Q: What surface of the target does this nanobody cover?

A: A mostly helical face of a polymerase nucleotidyl transferase domain-containing protein from Pseudomonadota, where aromatic and small residues lie among charged ones. All structures and outcomes here are computed, with no binding measured.

Q: Here are the sequences, each numbered sequentially rather than by an antibody scheme.

Target: MTAGEIATYLLGSCRSLEQFEAYMFGSALRGIGEDVDILVVGPGGEALLQLKRELRAAGEFLPLHVLYMLPSEERRTDFVARQKCVPLRRLMAAVES

Starting binder: QVQLQESGGGLVQPGGSLTLSCAASGYTSEPIAMGWFRQAPGKENEGVAAIIIIVGVTTYADSVKGRFTISRDNAKDTVYLRMNSLKPEDTAIYYCASLVWDEELEPRKTYWGQGTQVTVSS

The predicted pose of the binder on its target:
């Protein structure tokens, strides 16, 4: 699967992602490796519990490695910039063009 | 409500072939993905092949590429796994699985069949 196809699959199978900023990073962006690295930034609590259930089900068909952060944690670490994360919605939109 | 029934398992010699079938029913909407998984004795469940319906692609585990082919009969809502050049390492219980949107309790849920045994032995 391409990065765009992966993004389409995840956004279509995990509706709770609407409440989160979700990114791909690592070798999957280059089409290399087996695991798909995903960063999810957003609220904790019930929204996160529901998203985790959705990602677990989606992960049956795709080898996911998911990191979860609060927005404050991402700002403190600057993870998105340092790991060159790409938003899933941007990856999905690029396939459509 | 979604029900999956596997068939086509059995005993076969190394180098032989089998075709597994998975009959699916009870969908309220198009499944997101359907696929085959296997569990060998003493090992964890592993993905073998899948059709990612929402994006229209197929995927295969590296260990089965070139030997196994997944296909779907849209008219019958049936998924097949054609297995060629079978090896003793392919011995496992094979499970059909489907990822669906279910509005009731768990809107993104994977449904599993009961499994069919495939044994590859000389």
């Amino acid at each position: 699967m391409t990065a765009g196809e992966i993004a389409t699959y995840l956004l279509g199978s995990c509706r709770s992602l609407e409440q989160f900023e979700a990114y791909m990073f690592g070798s999957a962006l280059r089409g290399i490796g087996e695991d798909v690295d995903i960063l999810v930034v957003g609220p904790g609590g019930e929204a996160l519990l529901q998203l985790k259930r959705e990602l677990r089900a989606a992960g049956e068909f795709l080898p996911l490695h998911v990191l979860y952060m609060l927005p404050s944690e991402e700002r403190r670490t600057d993870f998105v910039a340092r790991q060159k994360c790409v938003p899933l919605r941007r990856l999905m939109a690029a396939v459509e063009s | 409500q979604v029900q999956l029934q596997e068939s086509g398992g059995g005993l076969v010699q190394p180098g032989g072939s089998l075709t597994l079938s998975c009959a699916a029913s009870g969908y309220t909407s198009e499944p997101i993905a359907m696929g085959w998984f296997r569990q060998a004795p003493g090992k964890e469940n592993e993905g073998v092949a899948a059709i990612i319906i929402i994006v229209g692609v197929t995927t295969y585990a590296d260990s089965v590429k070139g030997r196994f082919t997944i296909s779907r009969d849209n008219a019958k809502d049936t998924v097949y796994l054609r297995m060629n050049s079978l090896k003793p390492e392919d011995t496992a219980i094979y499970y059909c699985a489907s990822l669906v949107w279910d509005e009731e309790l768990e809107p993104r849920k994977t449904y599993w069949g009961q499994g069919t045994q495939v044994t590859v032995s000389s």

How do they meet?

A: The binder's A33, F37, A50, I52 and L99 gather around target F61, while its I32, I52, I54 and L99 touch target Y9. CDR3 also reaches target R15, E54 and E60. Each mutant is compared with the parent, meaning the best design so far.

Q: What happens with G35D, I54V and T110M?

A: A large predicted loss, with no reliable placement of the binder. In the parent, G35 grazes target F61, I54 rests on target Y9 and G12, and T110 hydrogen-bonds to the backbone of target A57. Aspartate may put a charge beside the F61 ring, but the changes cannot be separated.

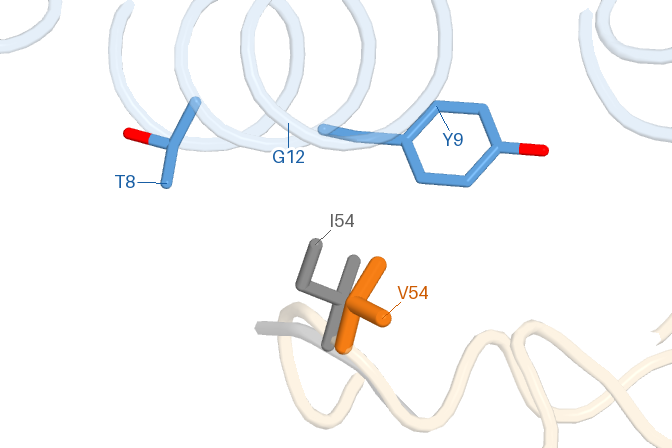
I54V is shown near target T8, Y9 and G12, with the old side chain gray, the new one orange and target residues blue. Throughout, dashed lines are the polar contacts of just the one model drawn; a bond that most other predictions lack is treated as absent in the text.

Q: And V55N with R108Y?

A: This mutant also takes a large predicted loss. The parent's V55 lies against target E5 and T8, and its R108 hydrogen-bonds to the target backbone at G12 and S13. Tyrosine may be unable to reproduce those bonds, though no dependable structure shows what replaces them.

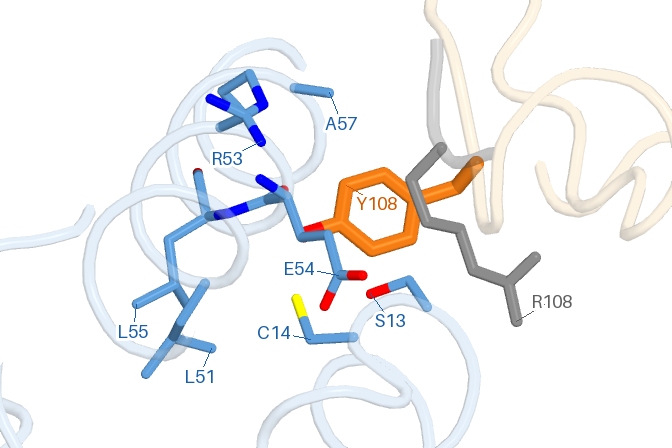
R108Y is laid onto the parent's pose near target S13, R53, E54 and A57.

Q: What about K109Q and T110V?

A: They give a predicted gain and are carried forward. Binder K109 only brushes target A57, and glutamine makes no lasting contact. V110 gives up threonine's hydrogen bond but sits against target A57, E60 and F61, while binder R108 leaves target E54. A nonpolar side chain plausibly suits the alanine and aromatic ring, although either change could contribute.

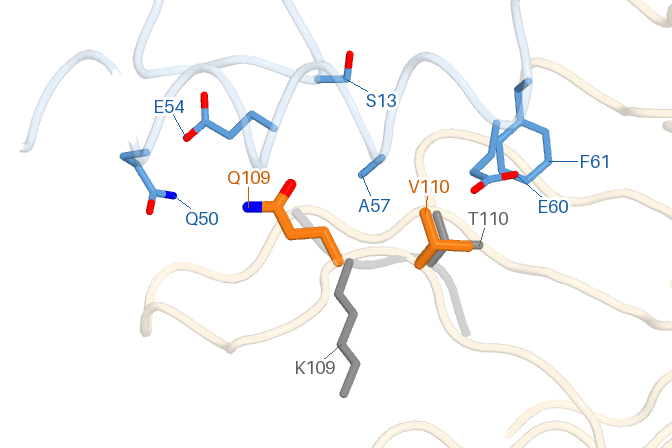
T110V and K109Q appear with target A57, E60 and F61.

Q: How do I32F and M34V fare?

A: The result is a predicted loss. In CDR1, F32 keeps target S13 but exchanges Y9 for G12, and residue 34 stays marginal to target F61. Binder I52 also loses target F61, and binder W112 loses target E60, so the pair may disturb the wider fit.

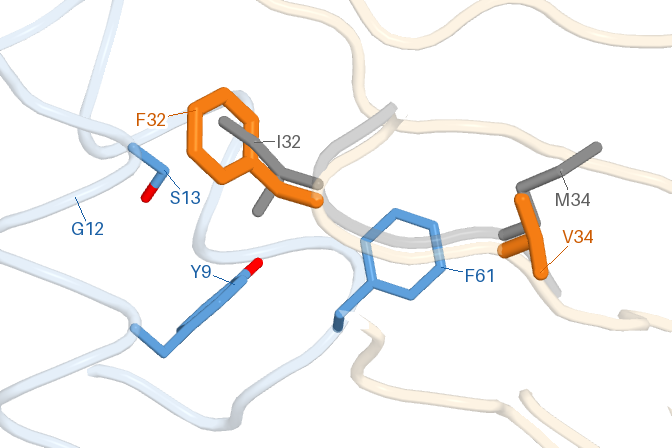
I32F and M34V are drawn with target Y9, G12, S13 and F61.

Q: What do A33M and I54M do?

A: They bring a large predicted loss, leaving the binding mode uncertain. The parent's small A33 sits directly against target F61, so methionine may crowd the ring. A flexible methionine at binder position 54 might also fit target Y9 and G12 less neatly.

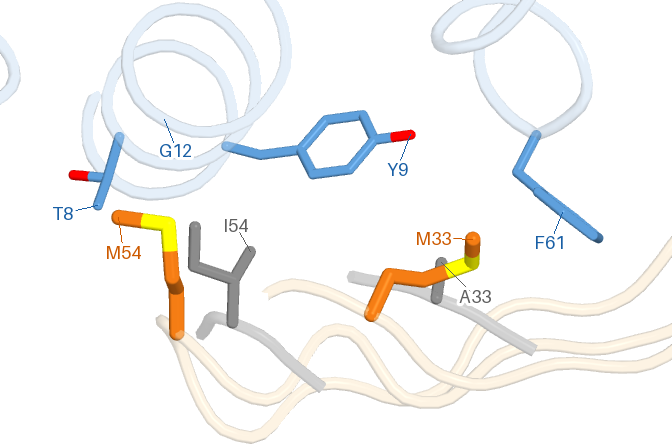
I54M and A33M appear beside target T8, Y9, G12 and F61.

Q: And A33K, I52D and Q109R?

A: Another large predicted loss, without a trustworthy complex. The parent's A33 touches target F61, its I52 touches target M1, Y9 and F61, and its Q109 has no stable partner. Burying charges among those hydrophobic groups would cost them their surrounding water, which is a likely explanation.

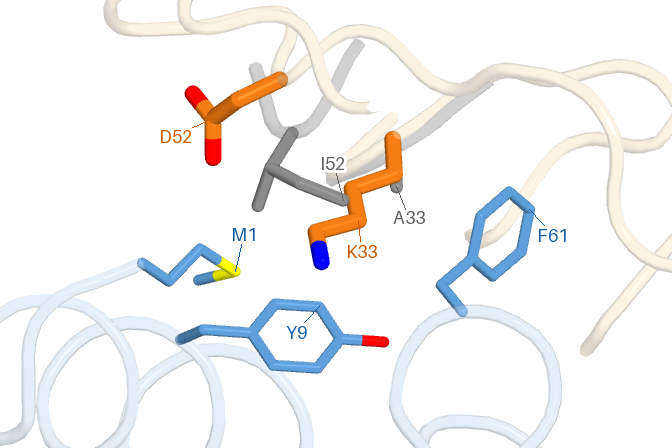
I52D and A33K are laid onto the parent's pose by target M1, Y9 and F61.

Q: What comes of G35F, T59I and V110M?

A: The predicted loss is large, and the new contacts are unresolved. All three side chains grow: binder 35 near target F61, binder 59 against target M1, and binder 110 against target A57, E60 and F61. Crowding is possible at any of them.

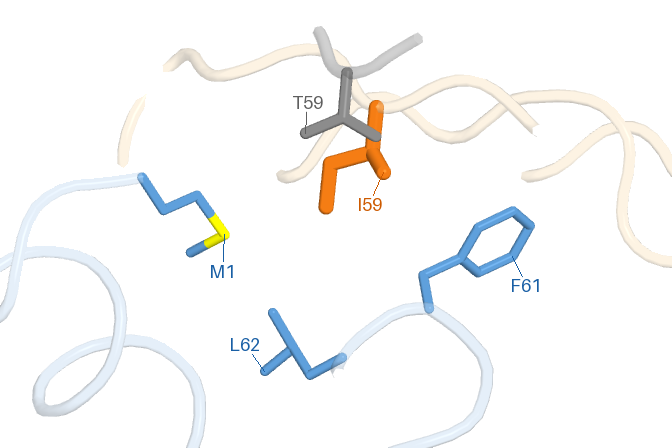
T59I is shown with target M1, F61 and L62.

Q: How about V55I with L99G?

A: A large predicted loss follows, with no settled pose. The parent's L99 spans target Y9, A57 and F61, and glycine removes that side chain while loosening the CDR3 backbone. That seems more disruptive than enlarging binder V55 beside target E5 and T8, but neither change is tested alone.

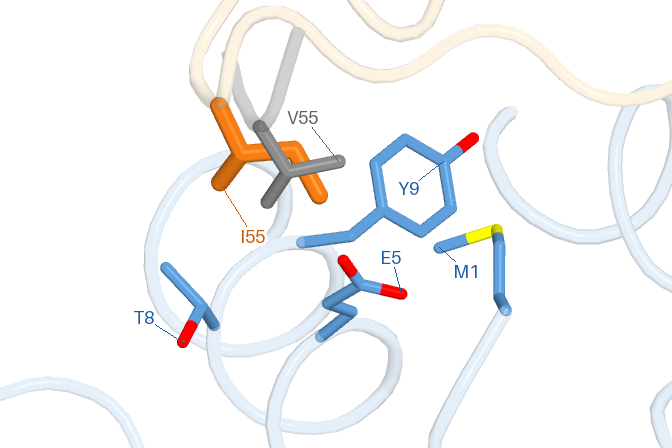
V55I appears among target M1, E5, T8 and Y9.

Q: What happens with P107E and R108P?

A: A predicted gain makes this mutant the parent. Binder P107 only skims target R53, whereas E107 forms a salt bridge with it and a hydrogen bond to target Q50. Binder R108 has no persistent contact by this stage, and proline settles against target E54 and A57. Charge pairing and compact packing may together outweigh the contacts that lapse, those of binder A50 and I52 with target F61 and of binder W112 with target E60.

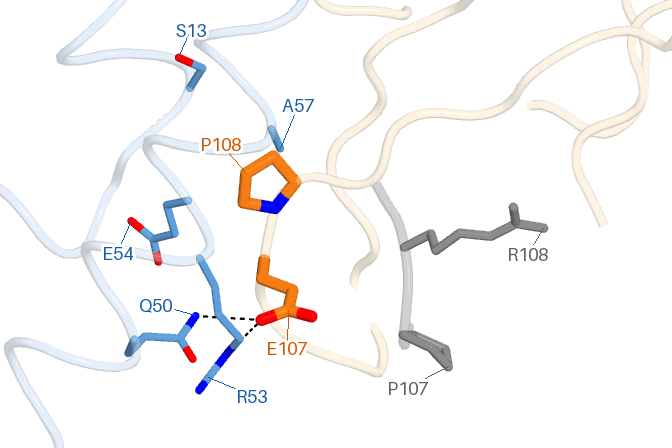
R108P and P107E are shown near target Q50, R53, E54 and A57, with the old binder laid onto the new pose.

Q: And A50P, I52L and I54L in CDR2?

A: Together they produce a predicted loss. P50 and L52 pick up target F61, L54 keeps target Y9 and G12, and new contacts elsewhere include a salt bridge from binder E103 to target R15. However, binder L99 loses target Y9, and binder E107 loses its bond to target Q50. These mixed shifts do not clearly explain the result.

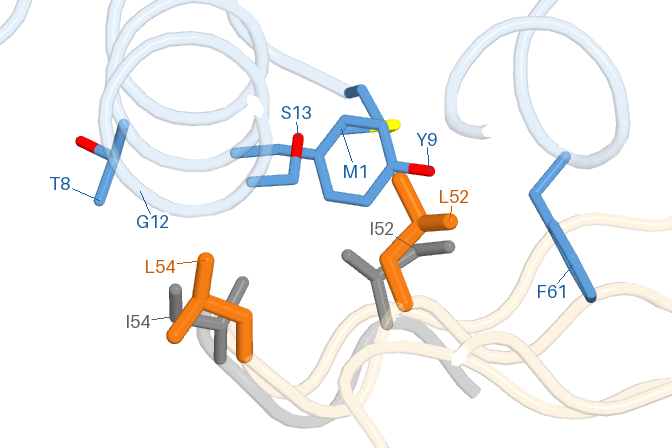
I52L and I54L are drawn with target M1, Y9, G12 and F61.

Q: What do I32Y, M34V and E106D give?

A: A predicted gain, and all three are kept. Y32 leaves target Y9, stays on S13 and hydrogen-bonds to R15. D106 makes a backbone hydrogen bond to target Q50, which E106 hardly reaches, and V34 remains peripheral. Binder E103 pairs with target R15, binder V55 reaches target Y9 and binder W101 reaches target E54, though binder E107 releases target Q50. Since M34V also accompanies I32F in an earlier loss, tyrosine's hydroxyl may matter, but the different parent and E106D prevent firm credit.

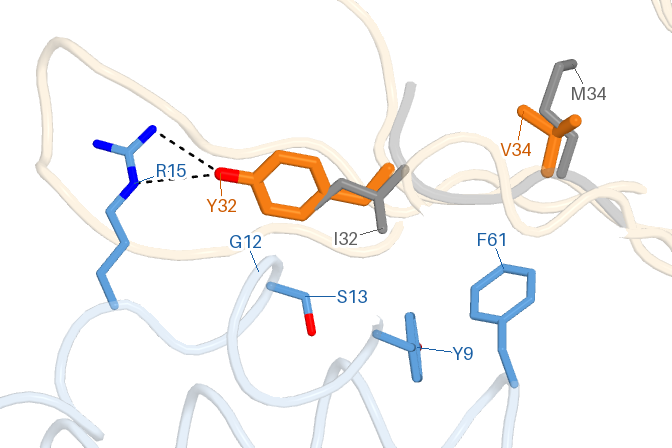
I32Y and M34V appear with target Y9, S13, R15 and F61.

Q: How do T59H, A97T and L99R compare?

A: They show a large predicted loss and no credible placement. The parent's T59 touches target M1, and its A97 lies at the fringe of target F61. Arginine at binder position 99 is a plausible cause, bringing charge where leucine fits among target Y9, A57 and F61.

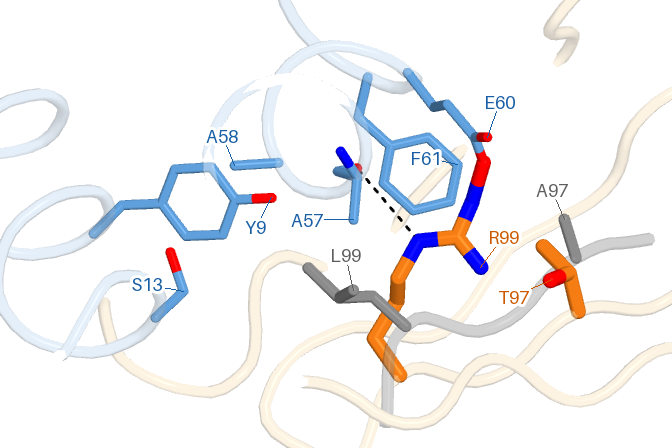
L99R and A97T are shown by target Y9, A57 and F61.

Q: What about V57I and T59L?

A: This mutant suffers a large predicted loss. Both CDR2 positions touch target M1 before and after, and binder I57 adds target E5. The contacts do not account for the drop.

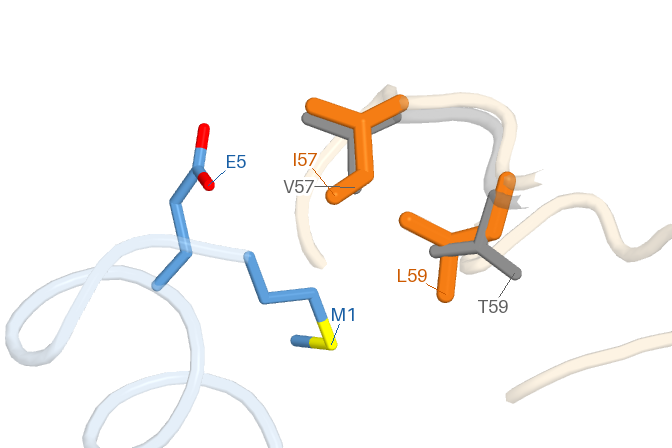
V57I and T59L appear beside target M1 and E5.

Q: And G56N with D106G?

A: The prediction is essentially unchanged, so the parent stays. Binder position 56 has no regular partner either way, and G106 loses the backbone bond to target Q50. Binder Y32 also trades its bond to target R15 for contact with G12, amid other shifts. Those hydrogen bonds appear dispensable, or else are compensated.

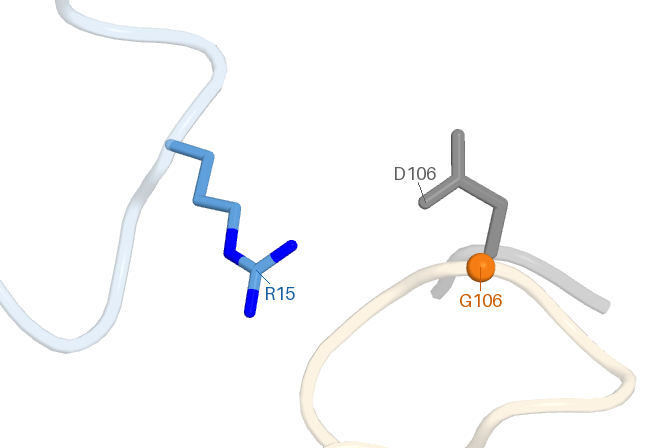
D106G is shown with target R15.

Q: What follows from Y32R and E107D?

A: A predicted loss. D107 keeps the salt bridge to target R53 and adds a hydrogen bond to Q50. R32 bonds to the backbone of target G12, but places a positive charge near target R15, formerly tyrosine's partner. Binder D62 also comes near target E34, so repulsion between like charges may be responsible.

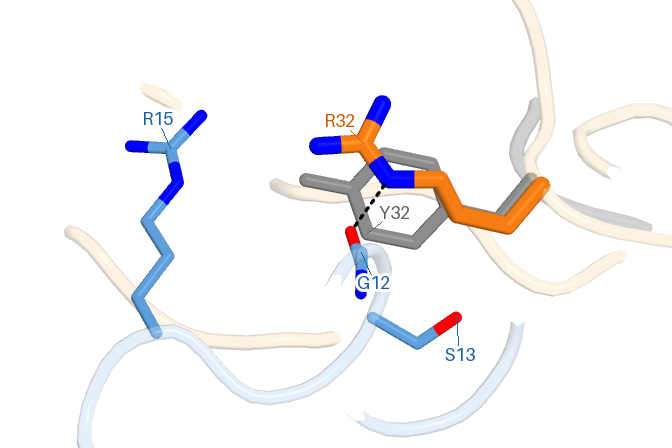
Y32R is drawn with target G12, S13 and R15.

Q: How do L99G and W101S turn out?

A: As a large predicted loss. G99 retains only a glancing touch on target F61, losing Y9 and A57. S101 bonds to the backbone of target S13 but gives up tryptophan's contact with R15 and E54, and binder Y32 loses its bond to R15. The new contacts probably cannot replace so much buried surface.

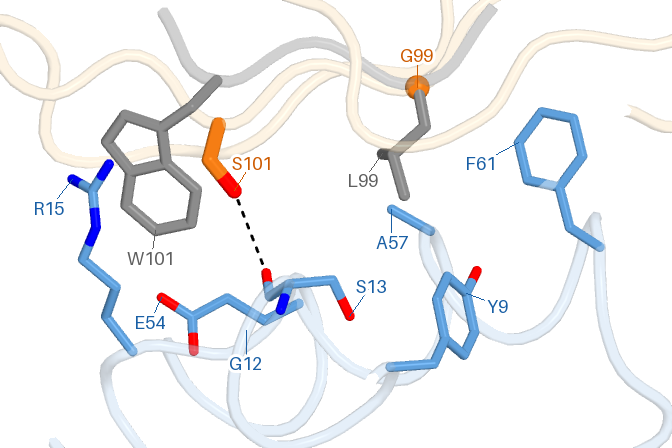
L99G and W101S appear among target Y9, S13, R15, E54, A57 and F61.

Q: What about S98R, L99F and E107D?

A: Here too the predicted loss is large, and the pose is undetermined. Phenylalanine is hydrophobic but may not fit leucine's place by target Y9, A57 and F61. Arginine adds bulk and charge where binder S98 is close to F61, and aspartate shortens the partner of target R53, so the cause remains open.

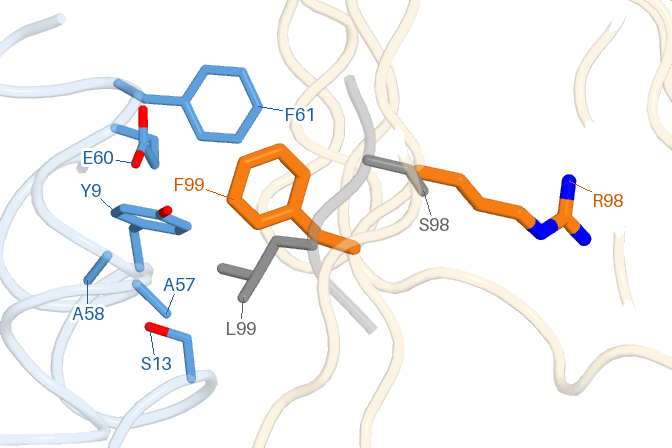
L99F and S98R are shown near target Y9, A57, E60 and F61.

Q: And L99Y, D106Y and P108R?

A: A large predicted loss, with no convincing arrangement of the chains. Tyrosine may overfill the site of binder L99, and arginine replaces the compact proline against target E54 and A57. Whether binder residue 106 keeps its backbone bond to target Q50 is unknown.

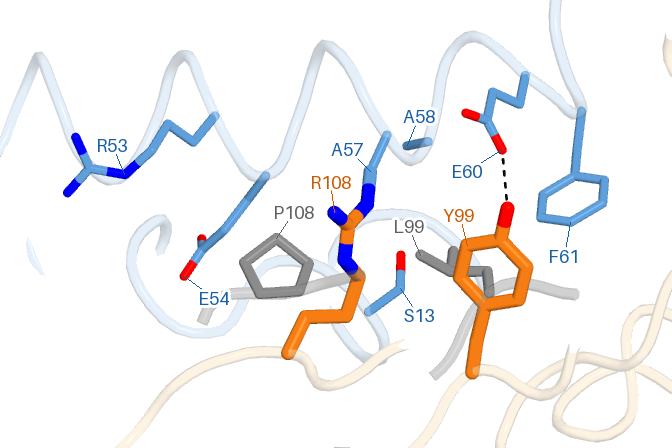
L99Y and P108R are drawn with target R53, E54, A57 and F61.

Q: Which design is best overall?

A: The one carrying I32Y, M34V, E106D, P107E, R108P, K109Q and T110V. It shows a large predicted gain over the start, with a confidently modelled interface.

Its sequence: QVQLQESGGGLVQPGGSLTLSCAASGYTSEPYAVGWFRQAPGKENEGVAAIIIIVGVTTYADSVKGRFTISRDNAKDTVYLRMNSLKPEDTAIYYCASLVWDEELDEPQVYWGQGTQVTVSS

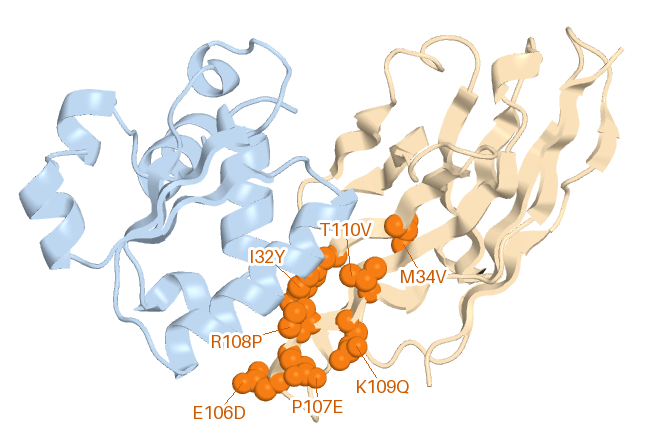
The final complex shows the target in pale blue and the binder in pale orange, with side chains that differ from the start as orange spheres.

Q: What does this target want from a binder?

A: The predictions favor a hydrophobic center fitted around target Y9 and F61. Binder L99 spans both, A33, F37 and A50 flank the phenylalanine, and I52, I54 and V55 cover the tyrosine. Beside them, compact nonpolar residues at binder positions 108 and 110 suit the helix around target A57, and binder V57 and T59 are best retained against target M1.

At the rim, they favor an acidic binder residue 107 for target R53, and binder Y32, W101 and E103 around target R15, offering a hydroxyl, a broad ring and a negative charge.

Because the changes come in groups, individual preferences remain inferences. With that caution, the predictions favor avoiding charge or extra bulk at binder positions 33 and 35, charge at 52, a positive residue facing target R15, and any shrinking, enlarging or charging of binder L99.